# Tuning a minibinder against a maleylpyruvate isomerase domain protein

The target is a mycothiol-dependent maleylpyruvate isomerase metal-binding domain-containing protein from Actinomycetota. The site is mostly loops, rich in aromatic side chains, with a few helical residues alongside.

Target sequence: MNSLETSGNHVISAVDELVRVLSPTSDWDWNLPTPSLDWTQAQTAMHTMRACLEYSYQVVGKNMETYQPVLFEKKEGATPADFLPMIATAGRVLQRVVKTASLTDRAWHAYGISDPVGFAAMGVVEVTVHTYDLAKGFGLNFVPSKELADFAIERLFRDTVEFPLVPESDSGSLLLWCAGRIELENSPQRQGWKWNGCVR

Starting 82-residue minibinder: MITEAELKAMLANGPPPLDAEAEKALVKELAESALEQGWSDLAKRQLREYIEHAENGGSLGRNGDDNMDPSDADVIRAILDQ

Folding the sequences together gives this model.
């Protein structure tokens, strides 16, 4: 499998995991706040869907200067039973556009001009880190998988992981630390963190 | 003063990691530069998208301790909209 196909498959794995983890909570109260975010659970889920679609537009549109001037929003009255499958669909859209892209395609992102593999990695981070956020908001335990975390860290957080000695930890916890969600032993919770989407 | 070309270079290379206070200072200087120098519509759009990422935690959502306060973002956008 080439890197475009592998990267796209990681997006599928991420969205299918999100739906699997959170579908049992579909009839819970999604107006509750997401911990450490200024969003409700419903808003966090919808942002995840929008990120996948926005990245899909960037991969296809190849705009080097800005995001496409389009807004993605659910219809009024959509419920968690409606919009959780929408996240899985949005991830499949991103996977298909990444799989059919060229390795030399470039498009703008606020955190660096990136390539289709980079947009897939950013999609994986959006999905799996927000799975953690949503799960925590419902009192569930979730940690990103080693496979998804290794992919995301290597593509987006290489400089962060190569920065001063960080205690050895599983890859899922390391990704959560990179994204400012947790502290690690002797490594305080990050502030001002960003990924770097630039191609190396 | 920061030029339009310097913004473009910063965004193309990925902006440095900054805490909320430092990022607020940076985007404020960018907005003031855009107003004083009369940046293109494209450069101003790029800055608005960056402000939204700074305010909302970019792609990962607003983390109140790590992200620029929405009221500060509103003030900075008001500078840019003059």
């Amino acid at each position: 499998m080439n890197s475009l196909e592998t990267s796209g498959n990681h997006v599928i794995s991420a969205v299918d995991e999100l739906v699997r983890v959170l579908s049992p909570t579909s009839d819970w109260d999604w107006n509750l706040p997401t911990p450490s975010l200024d969003w409700t659970q419903a808003q966090t889920a919808m942002h995840t869907m929008r990120a996948c679609l926005e990245y899909s537009y960037q991969v296809v549109g190849k705009n080097m200067e800005t995001y496409q001037p389009v807004l993605f929003e659910k219809k009024e009255g959509a419920t968690p039973a409606d919009f959780l499958p929408m996240i899985a669909t949005a991830g499949r859209v991103l996977q298909r556009v990444v799989k059919t892209a060229s390795l030399t395609d470039r498009a703008w992102h606020a955190y660096g001009i990136s390539d289709p593999v980079g947009f897939a990695a950013m999609g994986v981070v959006e999905v799996t880190v927000h799975t953690y956020d949503l799960a925590k908001g419902f009192g569930l335990n979730f940690v990103p998988s080693k496979e998804l975390a290794d992919f995301a860290i290597e593509r987006l957080f290489r400089d962060t992981v190569e920065f001063p000695l960080v205690p050895e930890s599983d890859s899922g916890s390391l990704l959560l630390w990179c994204a400012g969600r947790i502290e690690l032993e002797n490594s305080p919770q990050r502030q001002g963190w960003k990924w770097n989407g630039c191609v190396r | 003063m920061i030029t339009e070309a310097e913004l473009k270079a910063m965004l193309a290379n990925g902006p440095p990691p900054l805490d909320a206070e430092a990022e607020k200072a940076l985007v404020k200087e960018l907005a003031e530069s855009a107003l004083e120098q009369g940046w293109s519509d494209l450069a101003k759009r790029q800055l608005r998208e960056y402000i939204e990422h700074a305010e909302n935690g970019g792609s990962l959502g607003r983390n109140g301790d790590d992200n620029m306060d929405p009221s500060d973002a509103d003030v900075i956008r008001a500078i840019l909209d003059q």

Structures and outcomes alike are model predictions, so experiments might disagree.

Initially, the binder's first helix meets target Trp108, Gly112 and Ile113, and its third lies against target Glu65 to Tyr67 and around Tyr111. Binder Glu23 pairs with target Lys194, while binder Leu60, in a loop, nestles against target Val125, Val129, Trp193 and Trp195.

## Trial 1: D66Y

The D66Y variant is predicted to associate about as readily as the running best, our starting design, and is set aside. Binder loop residue Asp66 touches target Gln191 and hydrogen-bonds to the Gly192 backbone. Tyrosine merely grazes that loop, suggesting those contacts are dispensable.

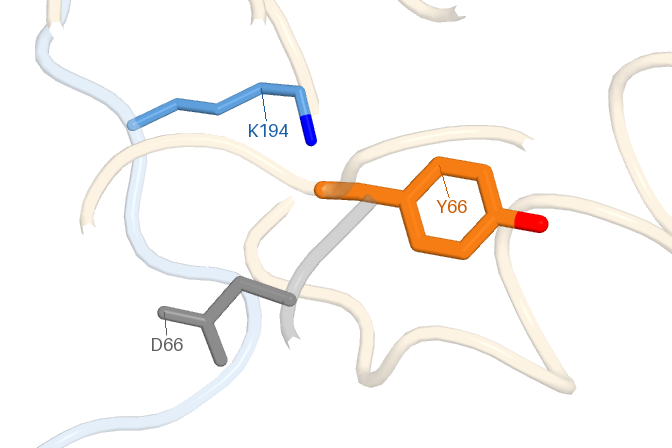
D66Y near target Lys194, with the old binder overlaid on the new pose: old side chain gray, new orange, target residues blue. Here and below, any dashes link polar atoms that lie close in one sampled model; only those that persist from model to model count as bonds in the text.

## Trial 2: P17D, H53F, R62P

Combining P17D, H53F and R62P yields a binder expected to grip about as firmly as the running best, which stays. Binder Asp17 gains a salt bridge to target Arg190, but binder Phe53 loses histidine's hydrogen bond to target Tyr67, and the new proline gives up arginine's bonds to target Asp38. Gains and losses may cancel.

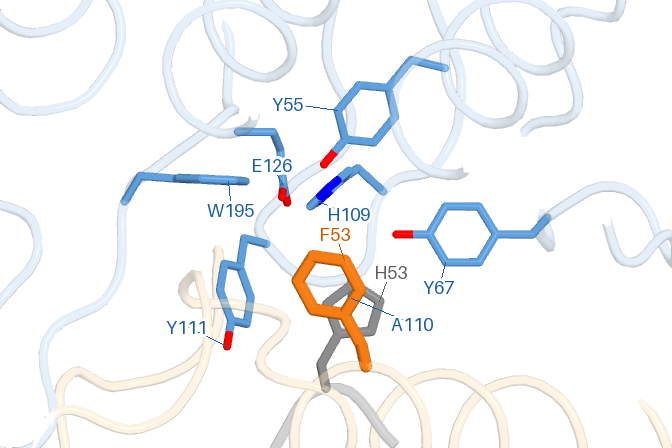
H53F beside target Tyr67, His109, Ala110 and Tyr111.

## Trial 3: L11F, L18F, Y50R

If L11F, L18F and Y50R are introduced, predicted binding suffers. Binder Leu11 normally rests against target Trp108, where a bulkier ring might fit poorly. The variant cannot be placed reliably, however, so no single mutation takes the blame.

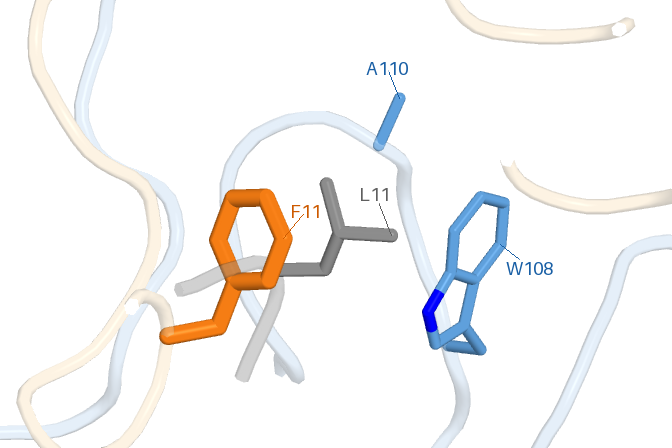
L11F overlaid on the earlier pose, near target Trp108 and Ala110.

## Trial 4: P15Y, S59K, G61L

The variant with P15Y, S59K and G61L is modelled as associating less readily, and its placement is uncertain. Beforehand, binder Pro15 leans on target Tyr111 and Lys194, and binder Ser59 hydrogen-bonds to target Tyr55 and Glu126. All three mutations enlarge loop residues, so crowding is plausible.

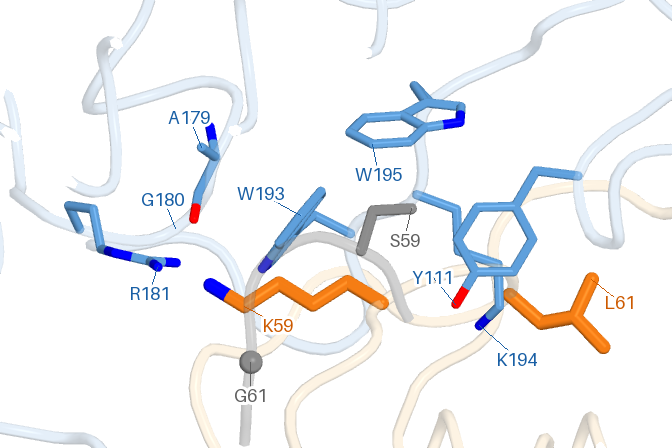
S59K and G61L on the earlier pose, near target Arg181, Trp193 and Trp195.

## Trial 5: L11E

L11E yields a binder predicted to hold the target less firmly than the running best. No dependable pose emerges, but a carboxylate in the first helix is probably a poor substitute for leucine against the nonpolar ring of target Trp108.

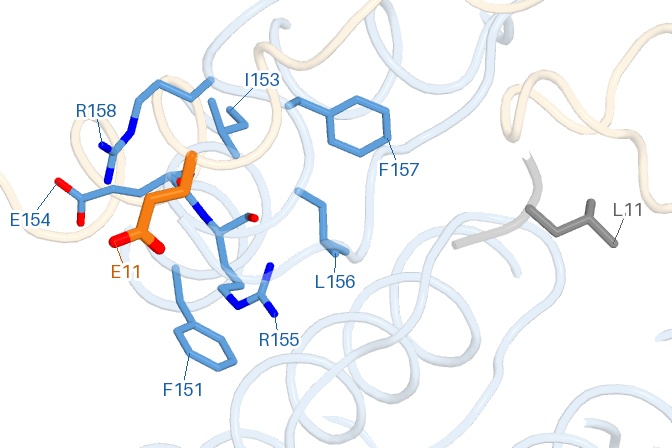
L11E on the earlier pose, with target Phe151 and Ile153 through Arg158.

## Trial 6: D66S

With D66S, the computed verdict is essentially no change, and the mutation is dropped. Serine loses the hydrogen bond to target Gly192, and binder Glu49 and His53 loosen their contacts with target Tyr67. Again the aspartate looks inessential.

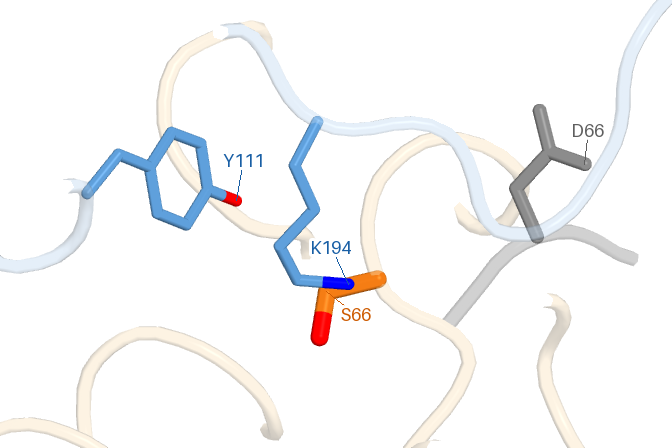
D66S near target Tyr111 and Lys194, with the old binder overlaid on the new pose.

## Trial 7: H53Y

The H53Y variant is expected to associate about as readily as the running best and is not kept. This third-helix tyrosine preserves the hydrogen bond to target Tyr67 and reaches target His109. Packing lost elsewhere, including binder Gln46 against target Trp108, may offset the gain.

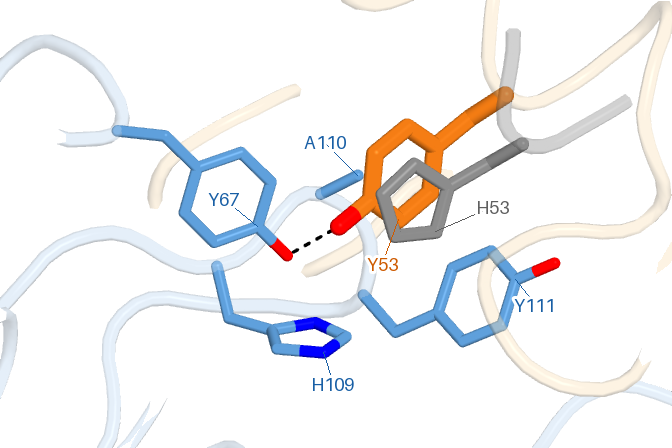
H53Y with target Tyr67, His109, Ala110 and Tyr111.

## Trial 8: L42G, L60R, R62K

Together, L42G, L60R and R62K yield a weaker predicted grip, with no trustworthy pose. Arginine would put charge into binder Leu60's largely hydrophobic niche, while glycine removes a side chain contacting target Glu65 and may destabilize the third helix. Their effects cannot be separated from the lysine's.

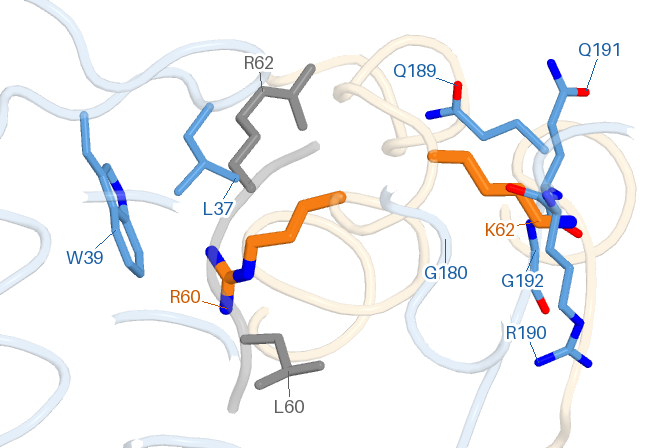
L60R and R62K on the earlier pose, near target Leu37, Trp39 and Arg190.

## Trial 9: P17D

If P17D is introduced alone, predicted binding improves, and this becomes the running best. The binder's loop proline only brushes target Gly192 and Lys194. Aspartate forms a salt bridge with target Arg190, lies against Trp193 and hydrogen-bonds to the Lys194 backbone. The backbone of binder Pro16 also gains a bond to that lysine. A short, acidic side chain apparently suits this basic target loop.

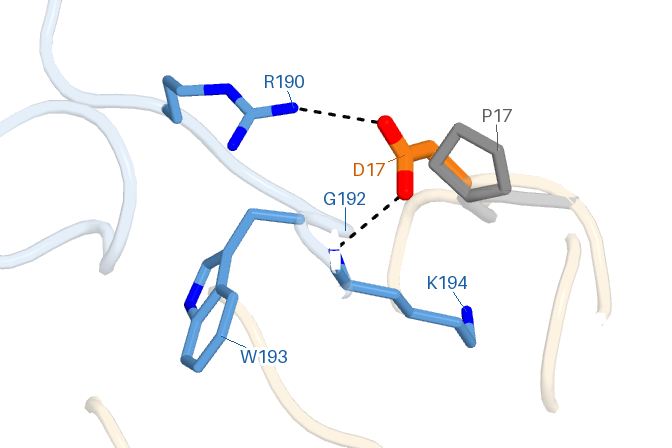
P17D with target Arg190, Gly192, Trp193 and Lys194.

## Trial 10: L42Q, E52R, H53F

Adding L42Q, E52R and H53F gives a variant predicted to associate more readily, and all three are carried forward. In the binder's third helix, Gln42 keeps contact with target Glu65, Arg52 skims target Tyr67, and Phe53 trades a hydrogen bond for packing that extends to target His109. The broader aromatic contact may help, as may a new backbone bond from binder Asn13 to target Asn196, but no mutation is isolated.

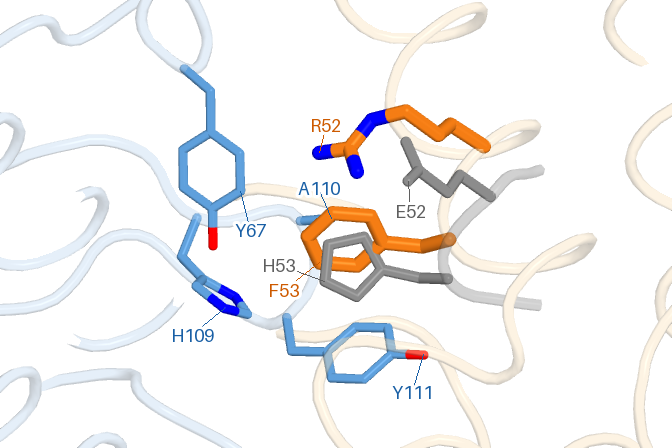
H53F and E52R near target Tyr67, His109, Ala110 and Tyr111.

## Trial 11: G14I, E49S, R52E, L60V

G14I, E49S, R52E and L60V yield a binder modelled as gripping far less firmly than the running best. Shortening binder Glu49 could sacrifice packing against target Tyr67 and Trp108, and valine may underfill the niche of binder Leu60. With the pose unresolved, these remain guesses.

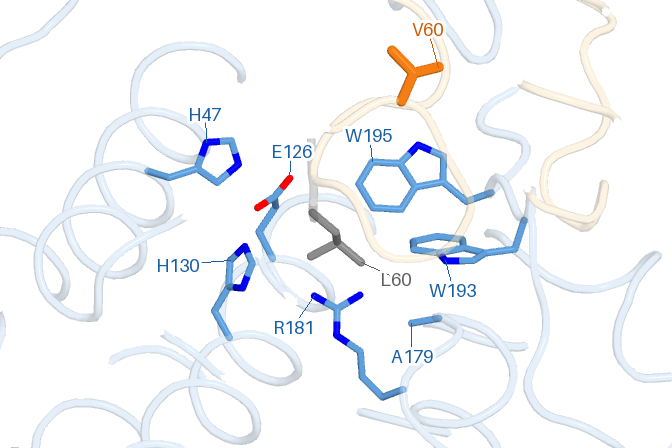
L60V on the earlier pose, among target Glu126, His130, Trp193 and Trp195.

## Trial 12: R62P

With R62P alone, the predicted verdict is severe impairment. In the running best, binder Arg62 only grazes target Ser36, Leu37, Arg181 and Trp193, and proline is similarly peripheral. Binder Asn13 loses its bond to target Asn196, but the contacts hardly explain so large a drop.

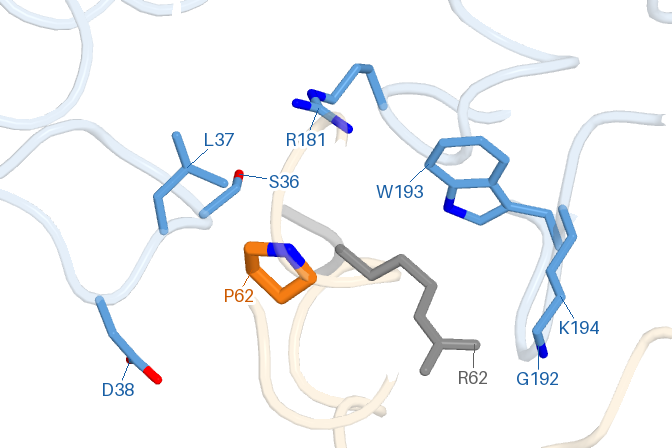
R62P near target Ser36, Leu37, Asp38 and Trp193.

## Trial 13: E36K, N56E, R62P

The variant carrying E36K, N56E and R62P is computed to associate less readily. Neither Lys36 in the binder's second helix nor Glu56 in its third engages the target consistently. Binder Pro62 now contacts target Asp38 and Trp39, so the contacts leave the decline unexplained.

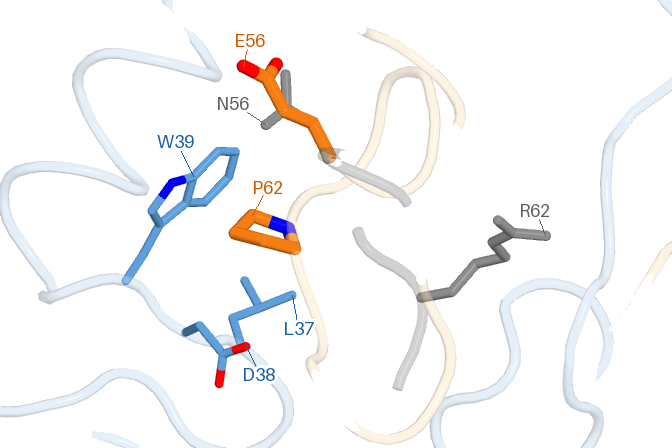
R62P and N56E near target Leu37, Asp38 and Trp39, with the old binder overlaid on the new pose.

## Trial 14: E49D, N56E, G57E, R62P

E49D, N56E, G57E and R62P yield a firmer predicted grip, and all four join the running best. The pose shifts. Binder Glu57 reaches target Trp193 and Trp195, where glycine has no lasting contact, and bonds to Trp193 through its backbone. Binder Glu56 meets target Trp39 and His47, binder Asp49 retains glutamate's partners, and binder Pro62 touches target Asp38.

The added packing may outweigh both lost backbone bonds and the like charges of binder Glu57 and target Glu126. R62P, harmful alone, seems tolerable in this setting.

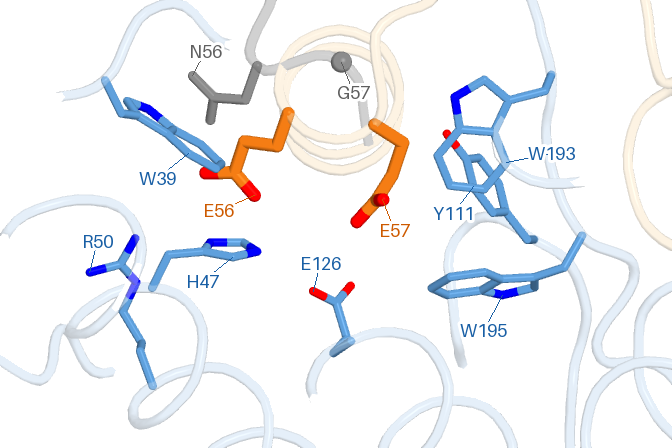
G57E and N56E among target Trp39, His47, Glu126, Trp193 and Trp195.

## Trial 15: A12R, V27L, Y50F

If A12R, V27L and Y50F are introduced, predicted binding falls sharply. Binder Arg12 keeps alanine's contacts with target Ile113, and binder Leu27 stays off the interface. Binder Phe50 loses tyrosine's packing with target Ala110 and Lys194, while contacts with target Trp193 and Trp195 also thin out. The hydroxyl may matter, though it is not tested alone.

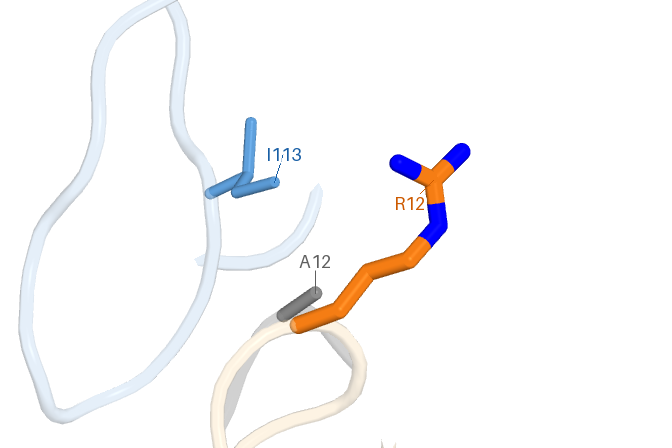
A12R beside target Ile113.

## Trial 16: R52H, F53V, E56R

The R52H, F53V and E56R variant is predicted to associate far less readily and has no reliable pose. In the running best, binder Arg52 pairs with target Glu54, a salt bridge histidine would probably lose. Valine removes the ring lying against target Tyr67 and Tyr111, and E56R reverses the charge beside target His47. Any of these could contribute.

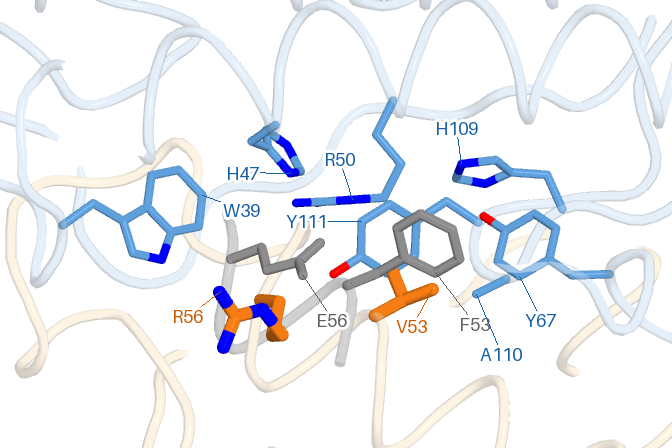
F53V and E56R on the earlier pose, near target Trp39, His47, Tyr67 and Tyr111.

## What the target wants

The overall best is the trial 14 design, carrying P17D, L42Q, E49D, E52R, H53F, N56E, G57E and R62P. It is predicted to bind far better than the start, with a confidently modelled interface.

Final sequence: MITEAELKAMLANGPPDLDAEAEKALVKELAESALEQGWSDQAKRQLRDYIRFAEEEGSLGPNGDDNMDPSDADVIRAILDQ

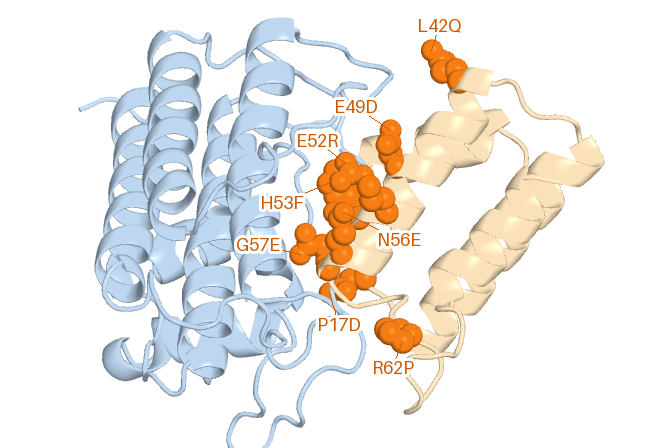
The final complex, with the target pale blue, the binder pale orange and side chains that differ from the start as orange spheres.

The predictions most clearly favor aspartate at binder position 17, facing target Arg190 and Lys194, and leucine at 11, against target Trp108. Along the binder's third helix, they favor Tyr50 and Phe53 around target Tyr111, Arg52 opposite target Glu54, and glutamates at 56 and 57 that reach the target's tryptophans, although this evidence comes from grouped mutations. Binder position 66 tolerates both replacements tried.

They disfavor an acid at binder position 11, and combinations that enlarge binder residues 15, 59 and 61 or strip the ring from 53. Both combinations replacing binder Leu60 also fare poorly, though it is not among the final design's steady contacts. Proline at binder position 62 is best avoided on its own, since its only predicted success comes alongside other mutations and a shifted pose.